# Fitting an antibody to a NIL domain

The site on this NIL domain-containing protein from Chloroflexota posed a mixed chemical problem. Its helices and strands offered greasy side chains, which called for nonpolar cover, but among them lay polar groups that needed hydrogen-bond partners if buried. All structures and outcomes here were computed, and none came from a binding experiment.

Target sequence: MVLERRVRLTYPQHLLSQPLLYRLIRQFDLQTNILEAHVTAQEGWLVLAVRGEQERVLQGLKWLEEQGVQVKVLSEEEP

Starting antibody Fv: VH: EVKLLESGPGLVAPSESLSITCTISGFSLADNWISWIRQPPGKGLEWLGVIENDGYTDFNSLFKSRLSITRDNSKSQVFLEMDSLQTDDTAMYYCAKNHGWIGLAYWGQGTSVTVSS VL: EIVMTQSPKFMSTSIGDRVNITCKATQNEFNFLTWYQQKPGQSPQALIFLGSFRLTGVPARFTGSGSGTDFTLTINNVKSEDLADYFCLQFLEYPYTFGSGTKLEIK

Predicted starting complex, target first:
Amino acid sequence: MVLERRVRLTYPQHLLSQPLLYRLIRQFDLQTNILEAHVTAQEGWLVLAVRGEQERVLQGLKWLEEQGVQVKVLSEEEP
Amino acid sequence: EVKLLESGPGLVAPSESLSITCTISGFSLADNWISWIRQPPGKGLEWLGVIENDGYTDFNSLFKSRLSITRDNSKSQVFLEMDSLQTDDTAMYYCAKNHGWIGLAYWGQGTSVTVSS
Amino acid sequence: EIVMTQSPKFMSTSIGDRVNITCKATQNEFNFLTWYQQKPGQSPQALIFLGSFRLTGVPARFTGSGSGTDFTLTINNVKSEDLADYFCLQFLEYPYTFGSGTKLEIK
């Protein structure tokens, strides 16, 4: 079953150098579409549409949380 | 407030070694990746290599046999070593802070290295 | 290794013009591409990341477009301060590779 989730990813400062988006795509065989991005020297967040096989999408989002990324699933009513 | 500053020898004789120090401030070196890049006069940019937060390094294959990158987190410093310099290694040398979305996000001002006898 | 083919190498333009600079990759980059501006005597500064997002402080007249292998930096309404070299960077995989650069001159 294919799942698509729209999420806000907020990175703590210590993760900003790491290619976590690339690792998410490759390790979980996901498609991503970046909808919004905000970056400073001290913080960064993305709004991302993540699409793939349902279990892999859920595992990928959990993996991001395990790395220390704050993952917020967005509703269509939240811009 | 993120700053990187390269410090190098300026002039190096052919066949000698190059040593450049990148001193950083405004972020924790222990949590970050640093790349080295050079730019020969009037030419484009060449990525030399990276040191990751855990000490892992990777290098451009054209330079790999001559390069070493190390770090000292307590001094907030990263070091580039290059052996067997020739005149075509004359370039501006930069360090840069890596970023997972931007690539090479913040660059030092560079240090000029001339290889001449 | 991913090769970035950048064009044009040189461009001479007038204030107010629109210019396009392209980078083509030898394989799909998944938009891990950043555009840089390097003014004379300065180090490169990032303008556009992930193919299309402007960094803070970058004027809206700079736009990035494209995906996959073909990417374009567009400068609308060129100003005298845009005199610089422009480069793309792919950072999908090591070694990171730059386009060869575009020198923009203002008539």

H: and L: mark the binder's heavy and light chains, each numbered sequentially, and residues without a prefix belong to the target. Each step changed the parent sequence, meaning the best design up to that point.

## 1. H:Trp33Ser

The H:Trp33Ser variant was predicted to bind worse than the parent sequence. In CDR-H1, tryptophan had lain against the loop residues Ser17 and Pro19 and made a backbone hydrogen bond to Ser17. Serine, probably too small to cover this loop, held no lasting contact. H:Asp31 gained a bond to Ser17, but several CDR-H3 contacts disappeared, and the change was dropped.

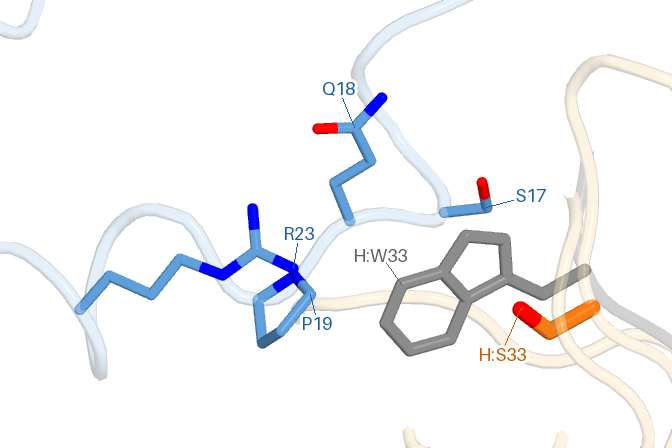
H:Trp33Ser near Ser17 and Pro19, with the old side chain gray, the new one orange and target residues blue. These views use one predicted model apiece and draw its polar contacts as dashes; the text follows the consensus of the predictions, so the two can differ.

## 2. H:Trp101Phe + L:Leu50Ile

Set against the parent sequence, H:Trp101Phe + L:Leu50Ile came out about level in predicted binding. The smaller CDR-H3 ring kept Tyr11, Val39 and Leu46, and traded Gly44 and Trp45 for Leu21. In CDR-L2, isoleucine met Ile34 as leucine had. Both swaps preserved nonpolar character, and neither was retained from this step.

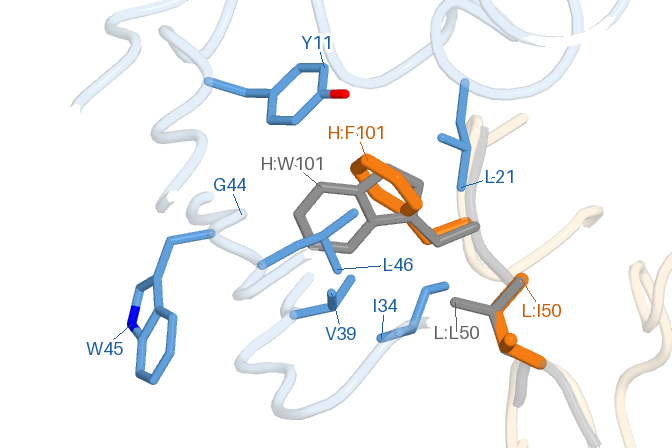
H:Trp101Phe + L:Leu50Ile with Tyr11, Ile34, Val39 and Leu46.

## 3. H:Gly100Gln

With H:Gly100Gln, binding was expected to be poorer. This CDR-H3 glycine had made a main-chain hydrogen bond with Leu16. Glutamine kept it, touched Tyr11 and Gln18, and bonded to the backbones of Leu15, Gln18, Leu20 and Leu21. The added contacts did not explain the loss, though fitting a side chain here may have strained the loop. Glycine stayed.

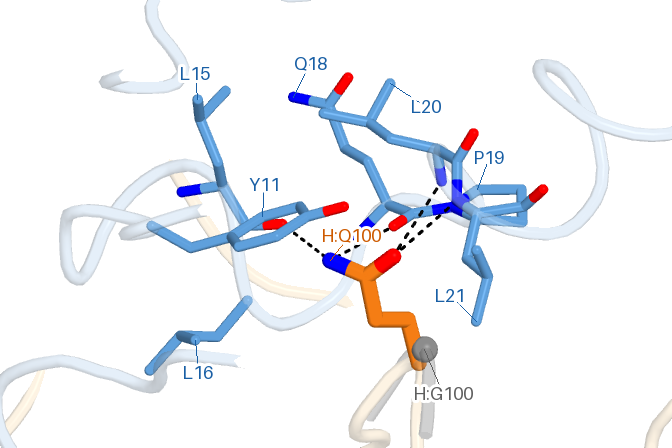
H:Gly100Gln among Tyr11, Leu16, Gln18 and Leu21.

## 4. H:Gly100Lys

The H:Gly100Lys form performed far worse than the parent sequence in the prediction and was discarded. Glycine had bonded to Leu16, but the lysine variant could not be placed reliably on the target. A long, charged side chain plausibly suited such close quarters even less than glutamine.

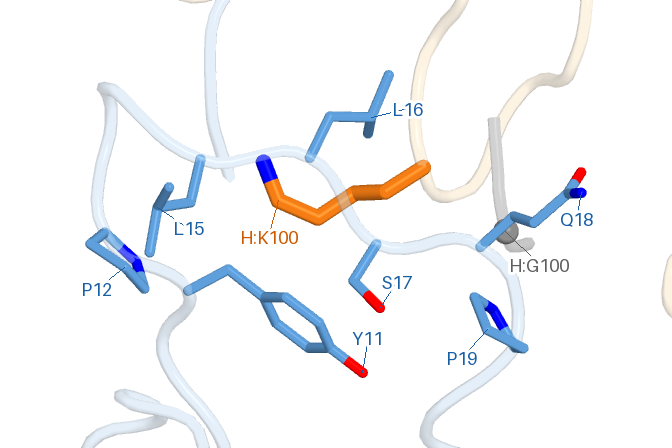
H:Gly100Lys near Tyr11, Leu15 and Leu16.

## 5. L:Phe32Tyr + L:Leu92Met

L:Phe32Tyr + L:Leu92Met probably made a worse binder, as modelled. In CDR-L1, tyrosine preserved the contacts with helical Leu21 and Tyr22 and added a bond to the Tyr22 backbone. In CDR-L3, methionine only grazed Tyr22, where leucine had rested against it, and H:Tyr106 also lost Ala41. Looser packing may have outweighed the new bond, but neither change could be blamed alone. Both were dropped.

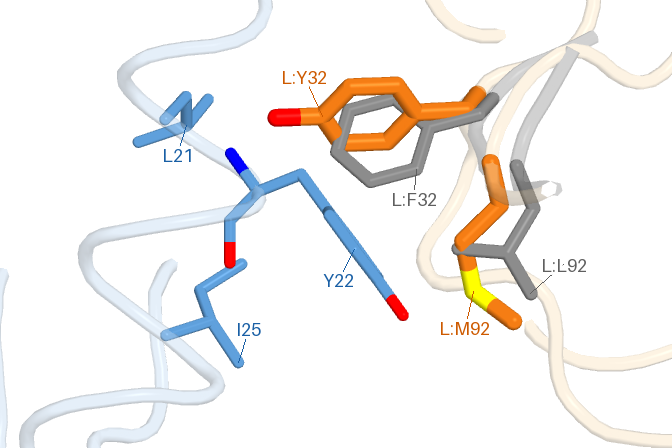
L:Phe32Tyr + L:Leu92Met beside Leu21, Tyr22 and Ile25.

## 6. H:Trp33Tyr + H:Trp101Phe

The H:Trp33Tyr + H:Trp101Phe variant was predicted to bind better and became the parent sequence. H:Tyr33 kept the backbone bond and the cover over Ser17 and Pro19, and also reached Gln18. H:Phe101 retained the tryptophan's partners: Tyr11, Val39, Gly44, Trp45 and Leu46. Smaller rings may have fitted more comfortably, but neither change was tested alone, so the credit belonged to the pair.

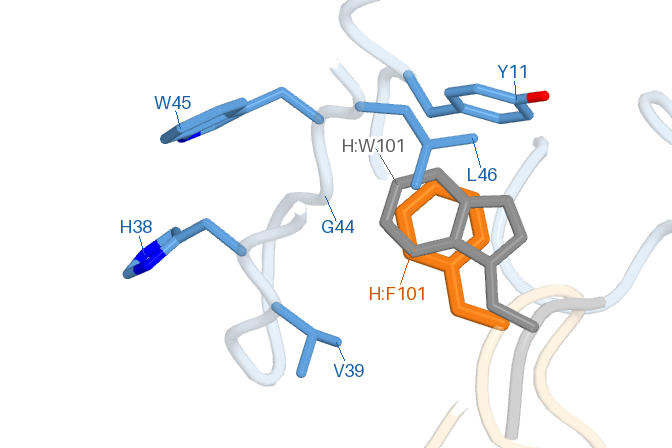
H:Trp101Phe with Tyr11, Val39, Trp45 and Leu46.

## 7. L:Phe32Leu

Between L:Phe32Leu and the parent sequence, computed binding was about the same. Leucine covered Leu21 and Tyr22 as phenylalanine had, suggesting that nonpolar bulk mattered more here than aromaticity. Phenylalanine remained.

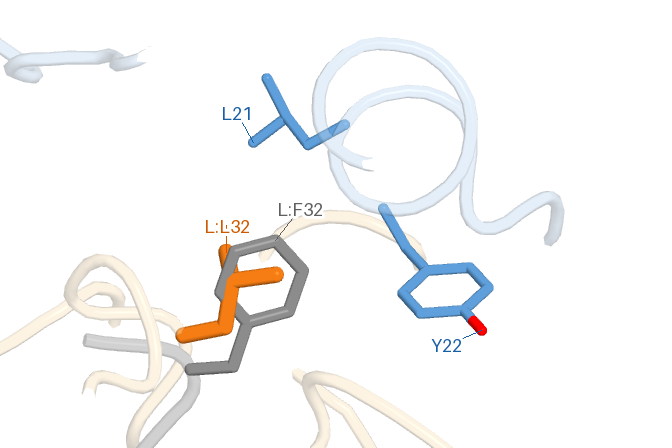
L:Phe32Leu beside Leu21 and Tyr22.

## 8. H:Gly100Tyr

Once H:Gly100Tyr was made, expected binding was poorer. The main-chain bond to Leu16 survived and the ring met Gln18, Pro19 and Leu21, but neighbouring H:Phe101 lost Trp45. Amide, charged and aromatic replacements had now all fallen short, suggesting a need for glycine's small size or backbone freedom. Glycine was kept.

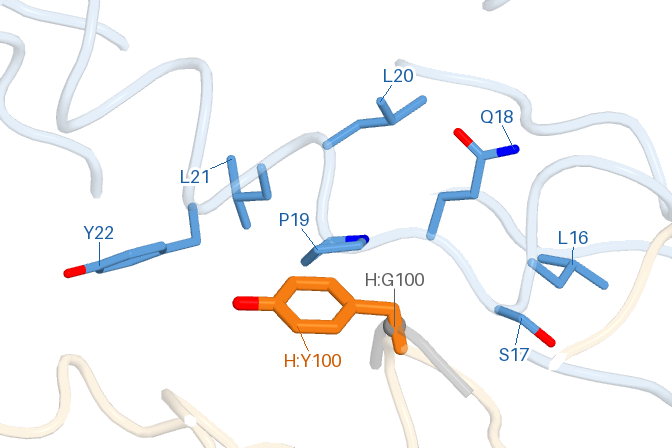
H:Gly100Tyr near Leu16, Gln18, Pro19 and Leu21.

## 9. H:His99Asn

In the model, the H:His99Asn form outperformed the parent sequence and replaced it. Histidine in CDR-H3 had pressed on Leu16 and Val39, whereas asparagine only brushed these and Ser17. Meanwhile L:Phe32 gained Ile25 and L:Phe49 gained His38. The smaller residue may have let the light chain settle closer, since its own contacts offered no explanation.

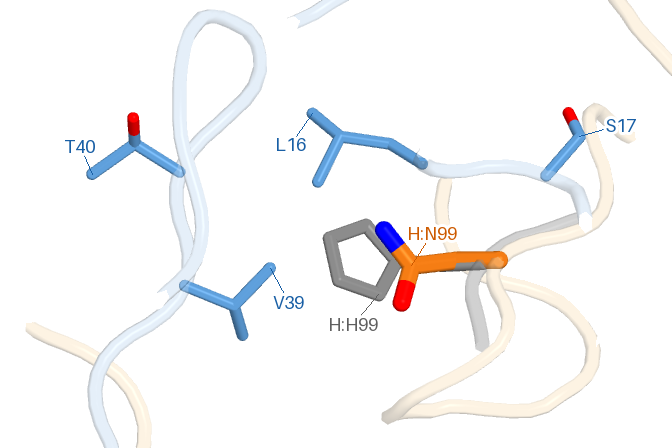
H:His99Asn near Leu16, Ser17 and Val39.

## 10. H:Ile102Val + L:Asn31Tyr

H:Ile102Val + L:Asn31Tyr probably made a better binder, as modelled, and both were carried forward. In CDR-H3, valine kept just a light touch on Val39, which isoleucine had covered. In CDR-L1, asparagine had lacked a stable partner, but tyrosine lay against Leu21, Thr32 and Ile34 and hydrogen-bonded to Thr32. A ring with a hydroxyl plausibly suited this mixed patch between helix and strand, although its contribution was not isolated.

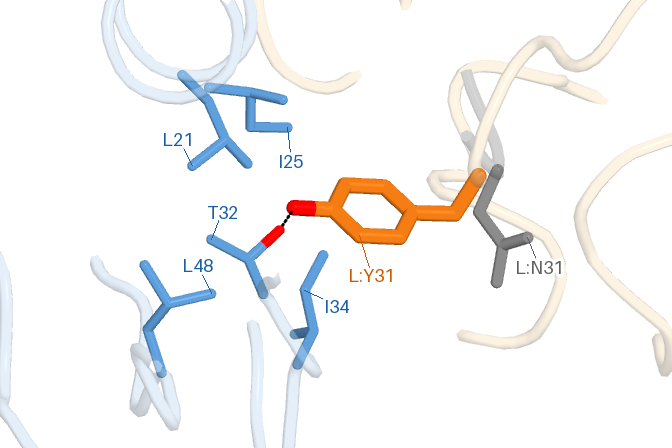
L:Asn31Tyr with Leu21, Thr32 and Ile34.

## 11. H:Asn32Asp + L:Leu92Ile

The H:Asn32Asp + L:Leu92Ile variant was predicted to bind about as well as the parent sequence. In CDR-H1, aspartate preserved asparagine's hydrogen bond to Ser17, while isoleucine took over leucine's contact with Tyr22. H:Phe101 lost Trp45 without evident net cost. The pair was not adopted.

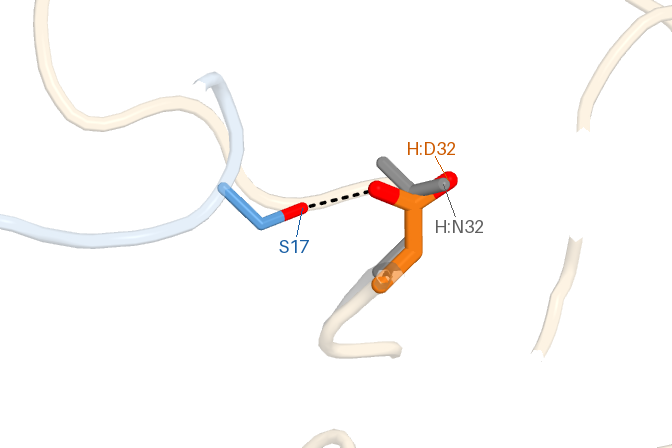
H:Asn32Asp beside Ser17.

## 12. L:Phe49Tyr + L:Leu55Ile

Compared with the parent sequence, L:Phe49Tyr + L:Leu55Ile was about even in computed binding. The framework phenylalanine had lain along Ala37, His38 and Val39. Tyrosine still covered Ala37 and Val39 and bonded to the backbones of Ala37 and His38. However, L:Ile55 in CDR-L2 lost leucine's faint touch on Val39, and L:Tyr31 lost Leu21. Gains and losses may have cancelled, and neither change was kept.

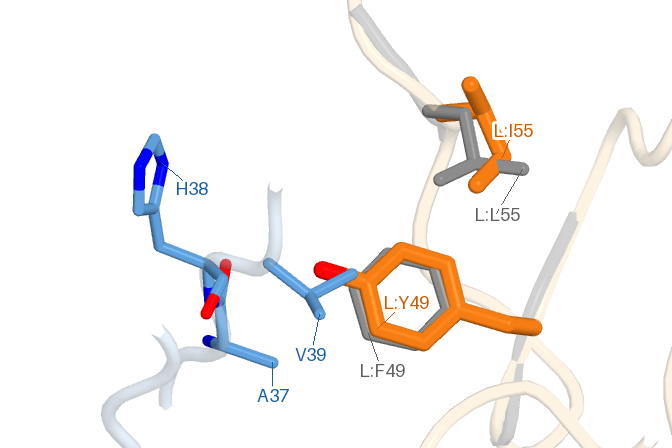
L:Phe49Tyr + L:Leu55Ile near Ala37, His38 and Val39.

## 13. H:Asn32Asp

With H:Asn32Asp alone, binding was expected to be comparable. Amide and carboxylate can both accept a hydrogen bond, and each bonded to Ser17. The added charge brought no apparent advantage, so asparagine stayed.

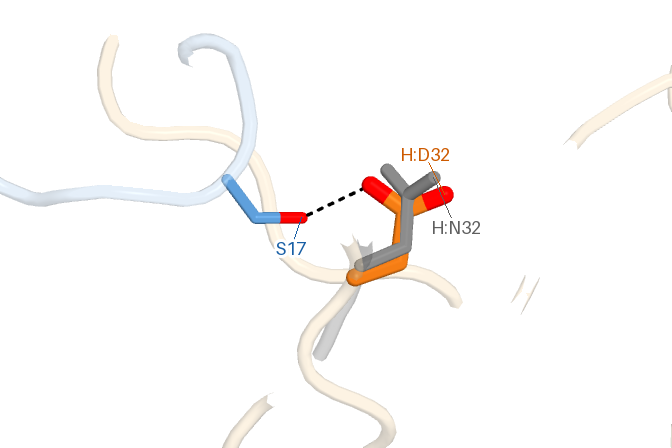
H:Asn32Asp next to Ser17.

## 14. L:Phe30Leu

The L:Phe30Leu form performed on a par with the parent sequence in the prediction. By this stage the CDR-L1 phenylalanine rested on Tyr22 and Ile25. Leucine held only Ile25, suggesting that the ring's contact with Tyr22 was dispensable. The change was not taken up.

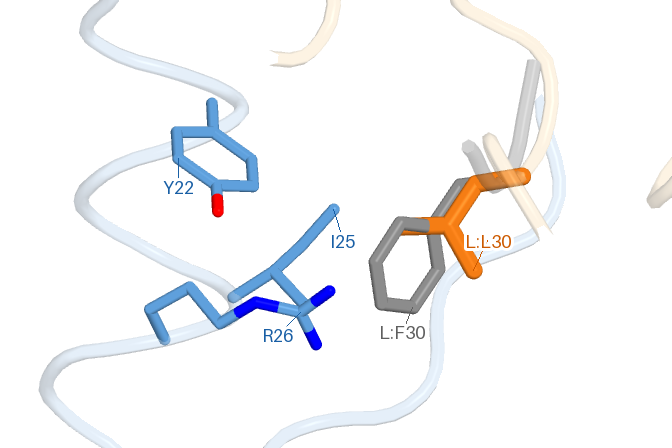
L:Phe30Leu near Tyr22, Ile25 and Arg26.

## 15. L:Glu29Ile

L:Glu29Ile was probably neutral for modelled binding. Neither residue at this CDR-L1 position engaged the target consistently, which likely explained why exchanging a charge for a hydrocarbon mattered so little. Glutamate remained.

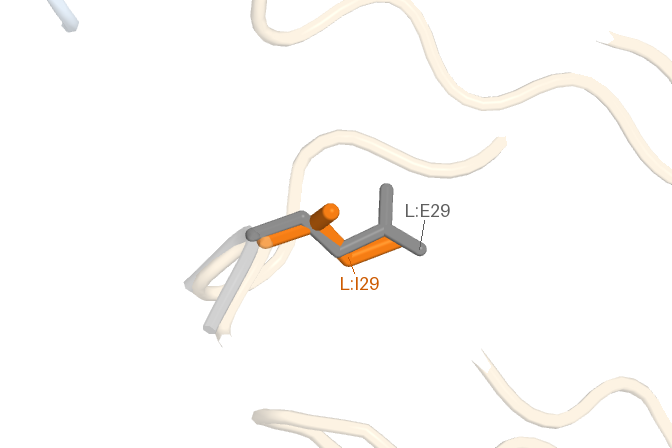
L:Glu29Ile, with no target residue close enough to be drawn.

## 16. H:Asn32Asp + L:Phe30Leu

The H:Asn32Asp + L:Phe30Leu variant was predicted to bind much like the parent sequence. Aspartate kept the bond to Ser17 and also nestled against it, while leucine again held Ile25 and gave up Tyr22. Two individually neutral changes stayed neutral together and were set aside.

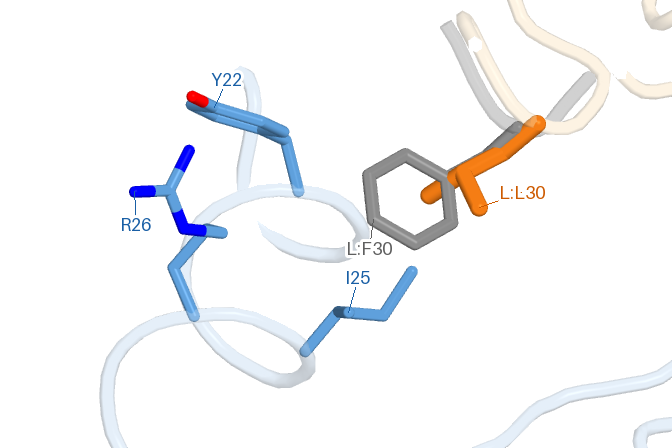
L:Phe30Leu beside Tyr22, Ile25 and Arg26.

## 17. L:Glu29Ile + L:Leu92Ile

Against the parent sequence, L:Glu29Ile + L:Leu92Ile was roughly tied in computed binding. L:Ile29, like glutamate, found no lasting partner, and L:Ile92 replaced leucine against Tyr22. Either branched side chain seemed adequate there, and the parent sequence stood.

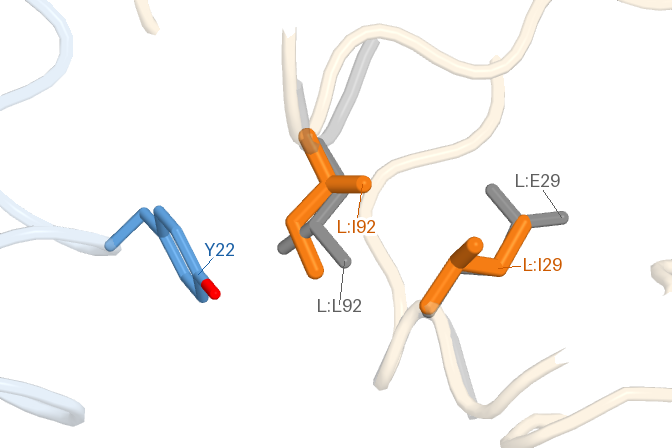
L:Glu29Ile + L:Leu92Ile with Tyr22.

## The resulting design

The best design emerged from step 10 and carried H:Trp33Tyr + H:His99Asn + H:Trp101Phe + H:Ile102Val + L:Asn31Tyr. It was predicted to bind far better than the starting antibody, with a confidently modelled interface.

Final sequence: VH: EVKLLESGPGLVAPSESLSITCTISGFSLADNYISWIRQPPGKGLEWLGVIENDGYTDFNSLFKSRLSITRDNSKSQVFLEMDSLQTDDTAMYYCAKNNGFVGLAYWGQGTSVTVSS VL: EIVMTQSPKFMSTSIGDRVNITCKATQNEFYFLTWYQQKPGQSPQALIFLGSFRLTGVPARFTGSGSGTDFTLTINNVKSEDLADYFCLQFLEYPYTFGSGTKLEIK

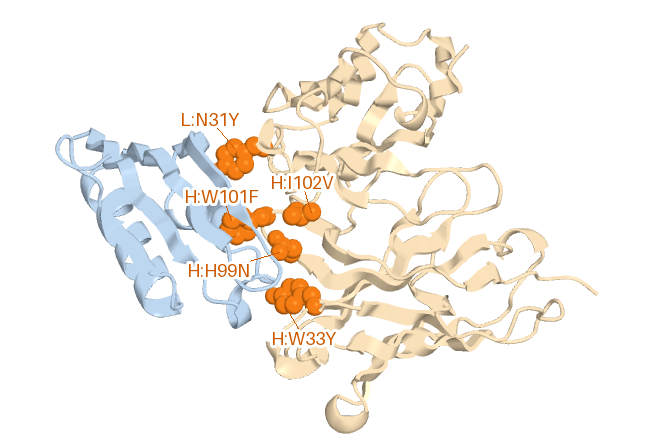
The whole final complex, with the target pale blue, the binder pale orange and side chains that differ from the start as orange spheres.

## What this target wants

On the heavy chain, the predictions favored an aromatic residue at H:33 over the Ser17 to Pro19 loop, with tyrosine there paired with H:Phe101 on the patch around Tyr11, Val39 and Leu46. They favored glycine at H:100 for the main-chain bond to Leu16, and asparagine over histidine at H:99. Either asparagine or aspartate at H:32 served Ser17.

On the light chain, they favored L:Tyr31 spanning Leu21, Thr32 and Ile34, tested only alongside H:Val102. Nonpolar residues at L:30, L:32 and L:92 covered the helix bearing Leu21, Tyr22 and Ile25, with some latitude in shape. L:Phe49, L:Leu50 and L:Phe53 covered the strand from Ile34 to Val39.

The predictions argued against serine at H:33, large side chains at H:100, especially lysine, and the combination of L:Tyr32 with L:Met92. Extra hydrogen bonds alone were no assurance of better predicted binding.